The target was the sporulation protein YabP from Oscillospiraceae, or possibly one domain of it. Its site comprised two stretches of strand and their adjoining loops, where hydrophobic and acidic side chains lay close together.

The target sequence was: MNENNIQTKPHNVIIDNRRKMELTGVRDVSGFDEQTVSLITEMGGLVIKGTGLHITRLSLDTGDVTVEGNVNAMQYTTAGTPSKGIVSKLFR

The binder, a nanobody, began as: QVQLVESGGGSVQPGGSLRLSCVVSGYTDSVLYMGWFRQVPGKGLEWVSGIFRNSGSTYYADSVKGRFTISQDNAKNTVYLQMNSLKPEDTAMYYCAALGRDVSSQRYYDYWGKGTQVTVSS

In silico complex, binder last:
Amino acid sequence: MNENNIQTKPHNVIIDNRRKMELTGVRDVSGFDEQTVSLITEMGGLVIKGTGLHITRLSLDTGDVTVEGNVNAMQYTTAGTPSKGIVSKLFR
Amino acid sequence: QVQLVESGGGSVQPGGSLRLSCVVSGYTDSVLYMGWFRQVPGKGLEWVSGIFRNSGSTYYADSVKGRFTISQDNAKNTVYLQMNSLKPEDTAMYYCAALGRDVSSQRYYDYWGKGTQVTVSS
């Protein structure tokens, strides 16, 4: 029922040479600095890790974002689903 | 609320210089990243330069590297774009933009000025 309330722009990610990420279907930014960009997308949370990350296209009303820099990783997340292994150990 | 007001546009000959200013008001501590964008009529927005408020790190589009310098003056809540060696293709409406975090909702919002015109022609 609630999953059918998402009738919005498709979520796409294009990564050019790990230097540029073009994203659609972005609802919100939840965190942003030069090493981490955290987004809320139509398909869930997305964490981008890298260096020198910055925004070169910013249109949250249309859901379009471009991030440039050195992209090292991207990971889709779900709220409240912690990694049980190494992450839990590091917080102890 | 964050408000952005650009100034400093005008007409210059090729090779000339202009300095744009963007005065930030409202909840200025919520602004984390600022940038300059430009638009030629009938074309989309083109990112020009960006600066992180806290780290002071700056970034430039390839088309302006070495000619433009973004900077900030926190005492005046102002971001500048020094534009040197201007070319006719730099003619555009220049917009200041900011990405800020609203304190109460903890969400990020984009804020935009109304623009200032730069014209480079002989």

Residues were numbered sequentially along each chain, without an antibody numbering scheme. One stretch of the target site ran from Arg27 to Glu34 and the other from Gly52 to Leu60, and the nanobody met them with its three binding loops (CDR1 to CDR3) and part of its framework. All structures and binding effects were computed rather than measured, and may be mistaken.

The first step, Y33E in CDR1, ranked far worse than the parent sequence, meaning the best design up to that point. Binder Tyr33 had rested against target Phe32 and His54 and hydrogen-bonded to the backbone of Ile55. With glutamate, the nanobody could not be placed reliably, probably because a charged carboxylate could replace neither the ring nor its hydrogen-bond donor.

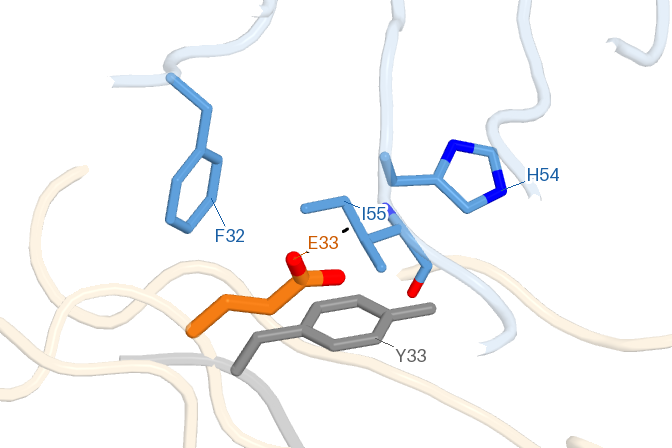
Y33E is shown with target Phe32, His54 and Ile55, the old side chain in gray, the new one in orange and the target residues in blue. Throughout, dashed lines are the polar contacts of just the one model drawn; the text counts only contacts that most of the models share.

With Y108L in CDR3, the modelled interaction got weaker. The tyrosine had lain along target Val29, Ser30, Gly31 and Phe32, whereas leucine reached only Val29 and Gly31. A new hydrogen bond between its backbone and that of Val29 apparently did not make up for the smaller area covered.

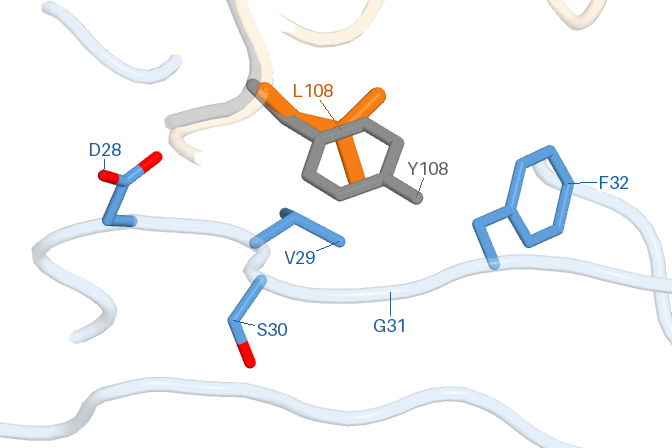
Y108L is shown along target Asp28 to Phe32, with the old binder laid onto the new pose.

The CDR2 substitution Y59W left the ranking about level and was not kept. Tryptophan still lay against target Gly52 and His54 but gave up the tyrosine's packing and hydrogen bond with Glu34. Elsewhere, binder Tyr108 left target Gly31, while binder Asp110 gained a hydrogen bond to the target's Leu60 backbone and approached the like-charged Asp61. These changes may have cancelled out.

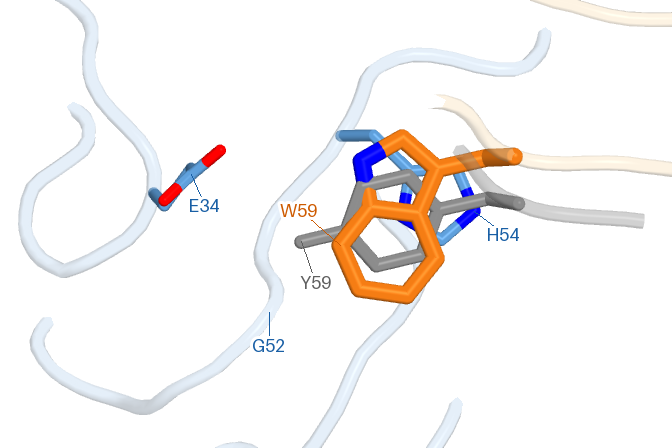
Y59W is shown with target Glu34, Gly52 and His54.

Y108Q underperformed by a wide margin in silico. Where the binder's tyrosine had covered the target strand from Val29 to Phe32, glutamine yielded no dependable model of the complex. A flexible polar side chain seemed to suit this surface even less than leucine had.

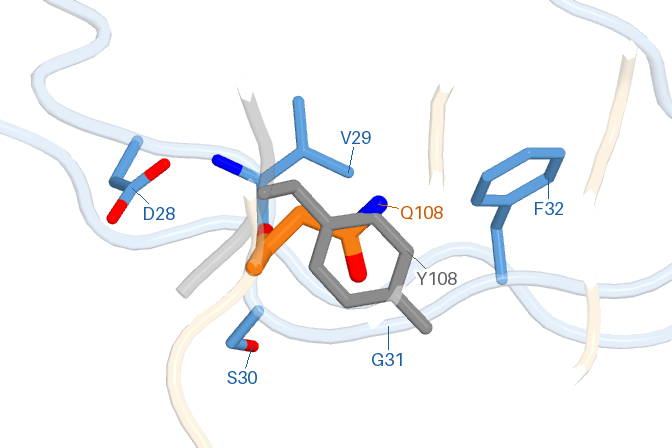
Y108Q is shown along target Asp28 to Phe32.

At the neighbouring CDR3 position, R107N ranked worse. Arginine had formed a salt bridge with target Asp28, and with asparagine the binding arrangement became uncertain. The short, neutral amide presumably lacked both the reach and the charge to pair with that acid.

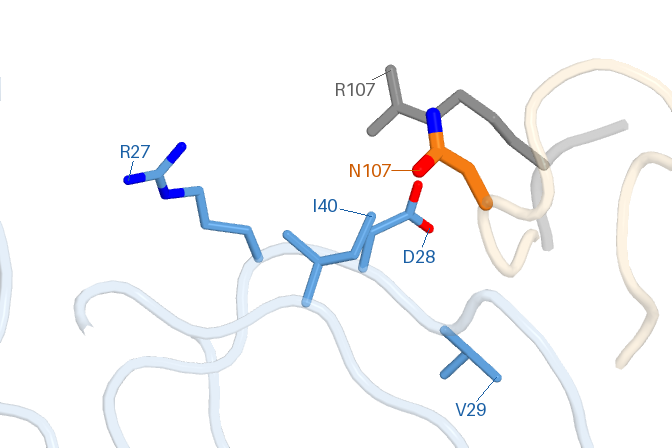
R107N is shown with target Arg27, Asp28, Val29 and Ile40, the variant laid onto the earlier design's pose.

S55R in CDR2 outperformed the parent sequence in silico and was carried forward. Serine had hydrogen-bonded to target Glu34, while arginine only grazed Glu34 and Gln35. Further away, binder Tyr108 gained a main-chain hydrogen bond with target Val29. That bond, or a positive charge near an acidic loop, may have helped, but the direct contacts alone did not explain the gain.

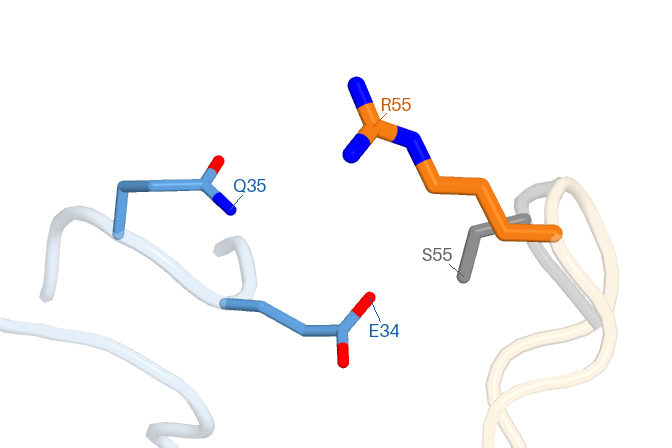
S55R is shown with target Glu34 and Gln35.

The modelled interaction got much weaker with D110R in CDR3. Arginine lay against target Leu58 as aspartate had, but binder Tyr33 lost its packing with target Ile55, as did binder Arg107 with target Asp28. A bulky positive group in the vicinity of target Arg57 may have unsettled the wider interface.

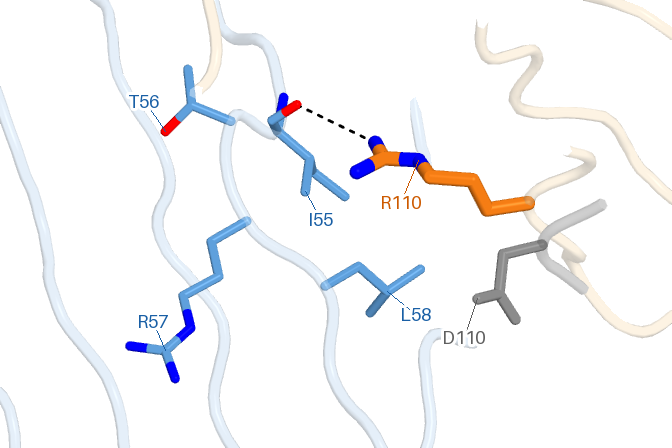
D110R is shown with target Ile55, Thr56, Arg57 and Leu58.

The next step, F52W in CDR2, underperformed in silico. Phenylalanine had contacted target Phe32, Asp33, Glu34 and His54, and tryptophan exchanged the His54 contact for a hydrogen bond to the Leu53 backbone. Binder Trp47, Tyr108 and Asp110 gained hydrogen bonds, but Tyr108 lost its bond with target Val29, and binder Tyr33 and Tyr59 lost packing with target Phe32 and Glu34, respectively. The larger ring appeared to shift the whole fit.

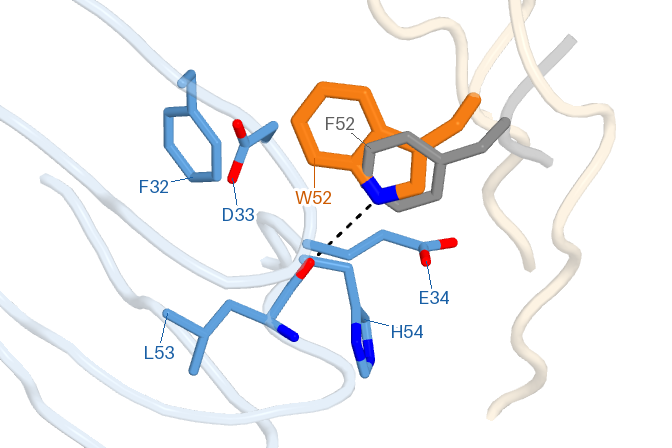
F52W is shown with target Phe32, Asp33, Glu34, Leu53 and His54.

Y108V ranked worse than the parent sequence. Of the target strand covered by tyrosine, valine touched only Val29, without the main-chain hydrogen bond, and binder Tyr33 also lost its packing with target Ile55. Together with leucine and glutamine, this suggested that the position needed a broad, flat ring.

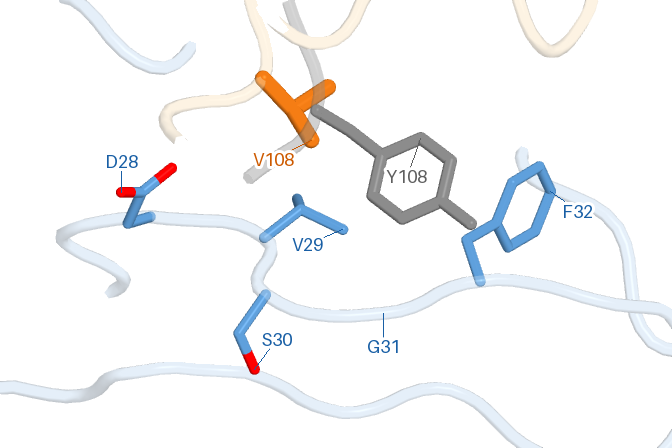
Y108V is shown along target Asp28 to Phe32.

After F52N, the modelled interaction got weaker. Asparagine retained target Glu34 but lost Phe32, Asp33 and His54. Binder Tyr59 parted from target Glu34, and binder Tyr108 lost its bond with target Val29. New contacts from binder Leu32, Trp47 and Leu99 seemingly could not compensate for the missing ring.

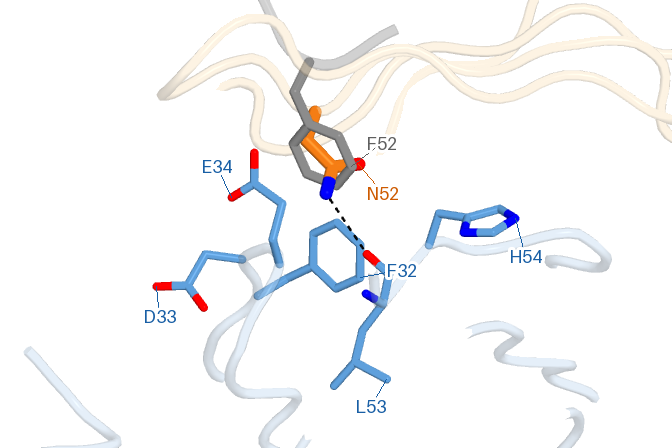
F52N is shown with target Phe32, Asp33, Glu34, Leu53 and His54.

S57E, also in CDR2, ranked far worse. The binder's serine had hydrogen-bonded to target Glu34, and the variant had no reliably predicted binding position. The likeliest cause was repulsion, since a small hydroxyl suited to that acid had been replaced by a longer side chain sharing its negative charge.

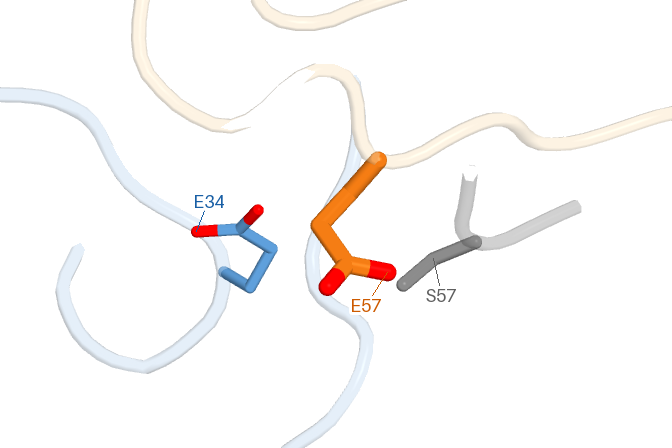
S57E is shown with target Glu34.

With D110M the modelled interaction got stronger, and this substitution joined S55R in the parent sequence. Methionine kept the contact with target Leu58, although binder Tyr108 lost its main-chain bond with target Val29. Since aspartate, arginine and methionine all reached Leu58, the difference probably lay in chemistry, an uncharged, hydrophobic chain being the most natural partner for leucine.

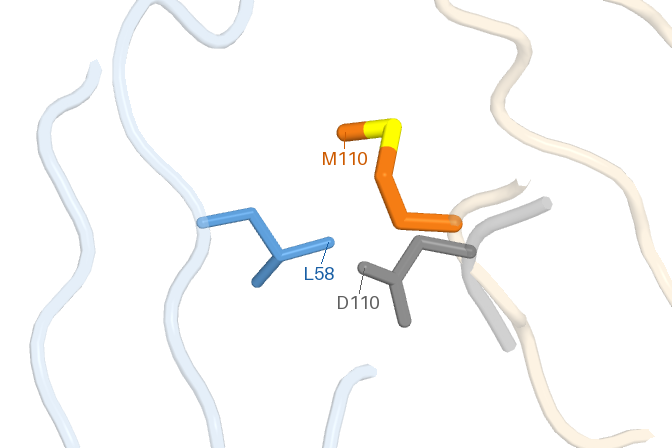
D110M is shown with target Leu58.

Applied to this new parent sequence, Y33E underperformed severely in silico. Glutamate only brushed target Phe32, His54 and Ile55, which tyrosine had engaged through packing or a hydrogen bond. Binder Leu99 gained contact with target Ile55, but binder Phe52, Tyr108 and Met110 drew away from target Asp33, Ser30 and Leu58, respectively, suggesting that Tyr33 supported contacts beyond its own.

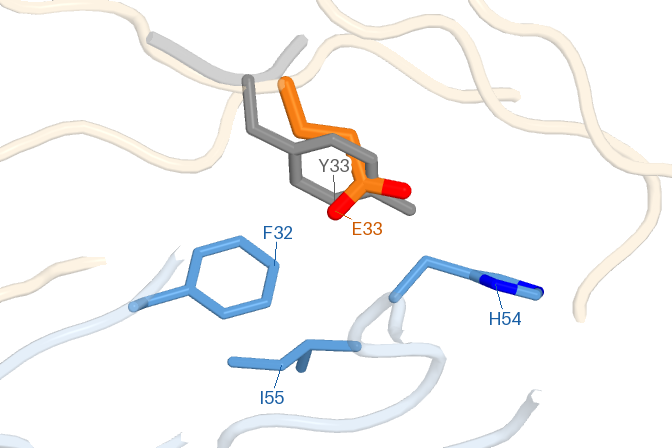
Y33E is shown with target Phe32, His54 and Ile55.

The CDR1 substitution L32V ranked better and was retained. Both leucine and valine made only marginal contact with target Phe32, so the local contacts offered no explanation. Binder Tyr108 did regain its main-chain bond with target Val29, and the smaller side chain may have acted indirectly by letting the loops settle differently.

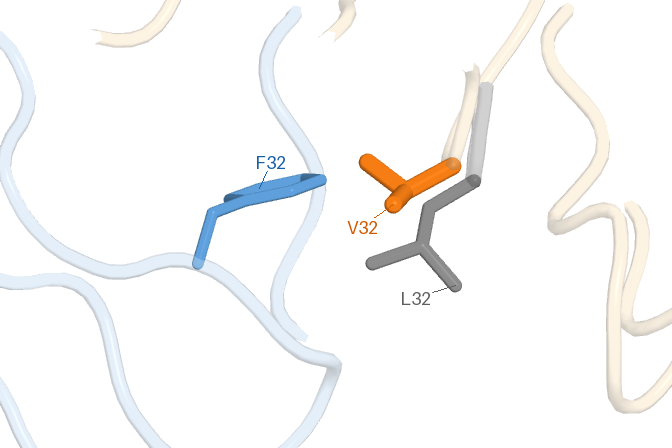
The binder's L32V is shown with target Phe32.

L99I in CDR3 performed about as well as the parent sequence in silico and was not adopted. Leucine at this stage lay against target Phe32, and isoleucine extended that contact to Ile55 and Leu58. Either hydrophobic isomer seemed adequate, and the additional contacts brought no evident benefit.

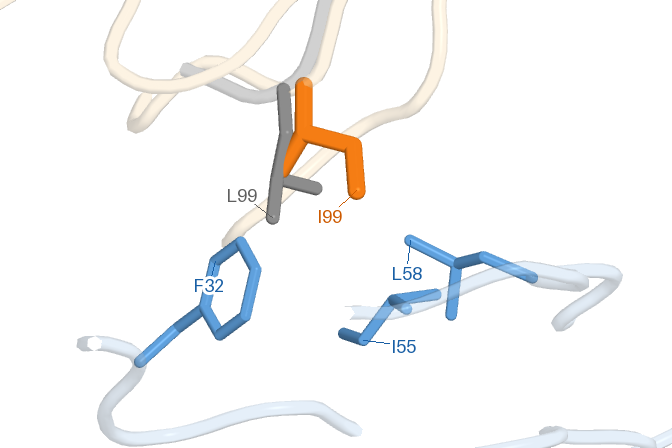
L99I is shown with target Phe32, Ile55 and Leu58.

When Y33E was introduced alongside binder Val32, the modelled interaction got far weaker. Glutamate still met target Phe32 but lost the tyrosine's packing with His54 and Ile55 and its bond to the Ile55 backbone. Binder Val32 and Leu99 picked up contacts, whereas binder Phe52 left target Asp33 and binder Tyr108 lost its bond with target Val29. The accumulated substitutions had apparently not relieved the dependence on this tyrosine.

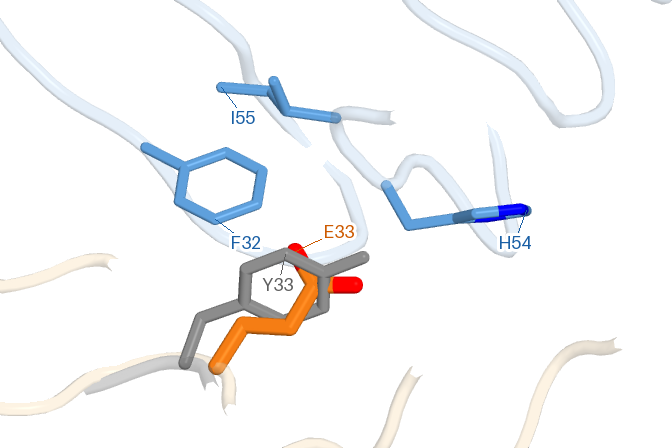
Y33E is shown beside target Phe32, His54 and Ile55.

F52I ranked far worse. Isoleucine kept target Phe32 and Glu34 but lost Asp33 and His54, while binder Val32 gained contact with target Phe32 and binder Arg55 formed a salt bridge with target Glu34. The variants at this position pointed to a need for phenylalanine's particular size and shape, although the contacts did not explain why isoleucine cost more than asparagine.

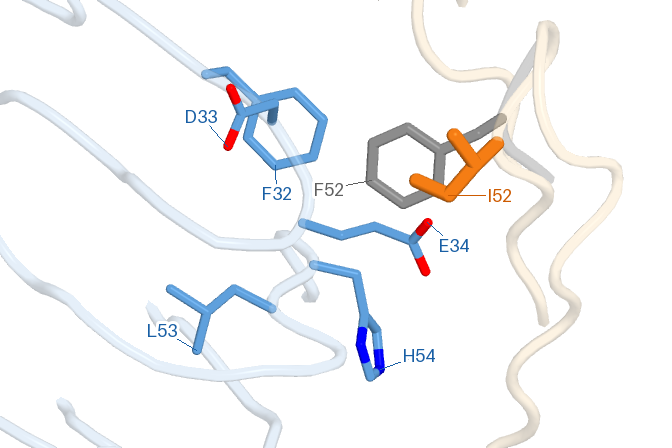
F52I is shown with target Phe32, Asp33, Glu34, Leu53 and His54.

N54S in CDR2 left the modelled interaction essentially unchanged, and the parent sequence stood. Neither asparagine nor serine made a persistent contact with the target, which was probably why one small polar residue could stand in for the other.

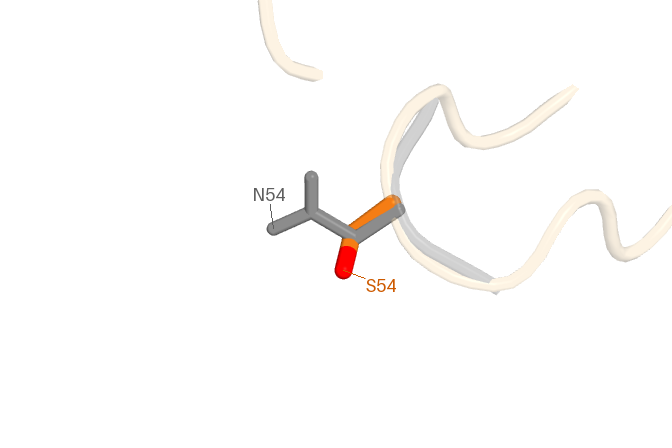
N54S is shown with no target residue close enough to be drawn.

The best design overall carried L32V, S55R and D110M. It ranked far better than the starting nanobody, although its interface was predicted with only moderate confidence.

Its sequence was: QVQLVESGGGSVQPGGSLRLSCVVSGYTDSVVYMGWFRQVPGKGLEWVSGIFRNRGSTYYADSVKGRFTISQDNAKNTVYLQMNSLKPEDTAMYYCAALGRDVSSQRYYMYWGKGTQVTVSS

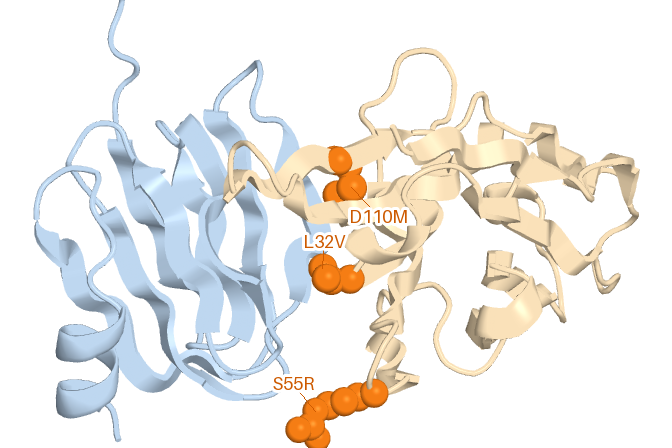
The whole final complex is shown with the target in pale blue, the binder in pale orange and the side chains that differ from the start as orange spheres.

Taken together, the predictions favored a binder with aromatic side chains gathered around target Phe32. Binder Tyr33 also reached target His54 and the Ile55 backbone, binder Phe52 spanned target Phe32 to Glu34 and His54, and binder Tyr108 covered the target strand from Val29 to Phe32. The target's acids were best met by positive or hydrogen-bonding partners, with binder Arg107 at Asp28, and binder Ser57 and, more loosely, Arg55 at Glu34. Target Leu58 was best matched by hydrophobic methionine at binder position 110, and valine was preferred to leucine at binder position 32. The framework residues Phe37 and Trp47 lay against target Thr56 but were never varied, while binder positions 54, 59 and 99 tolerated conservative substitutions. The changes to avoid in the binder, according to the predictions, were glutamate at 33 or 57, arginine at 110, loss of the charge at 107 or the ring at 108, and a larger, polar or branched replacement for Phe52.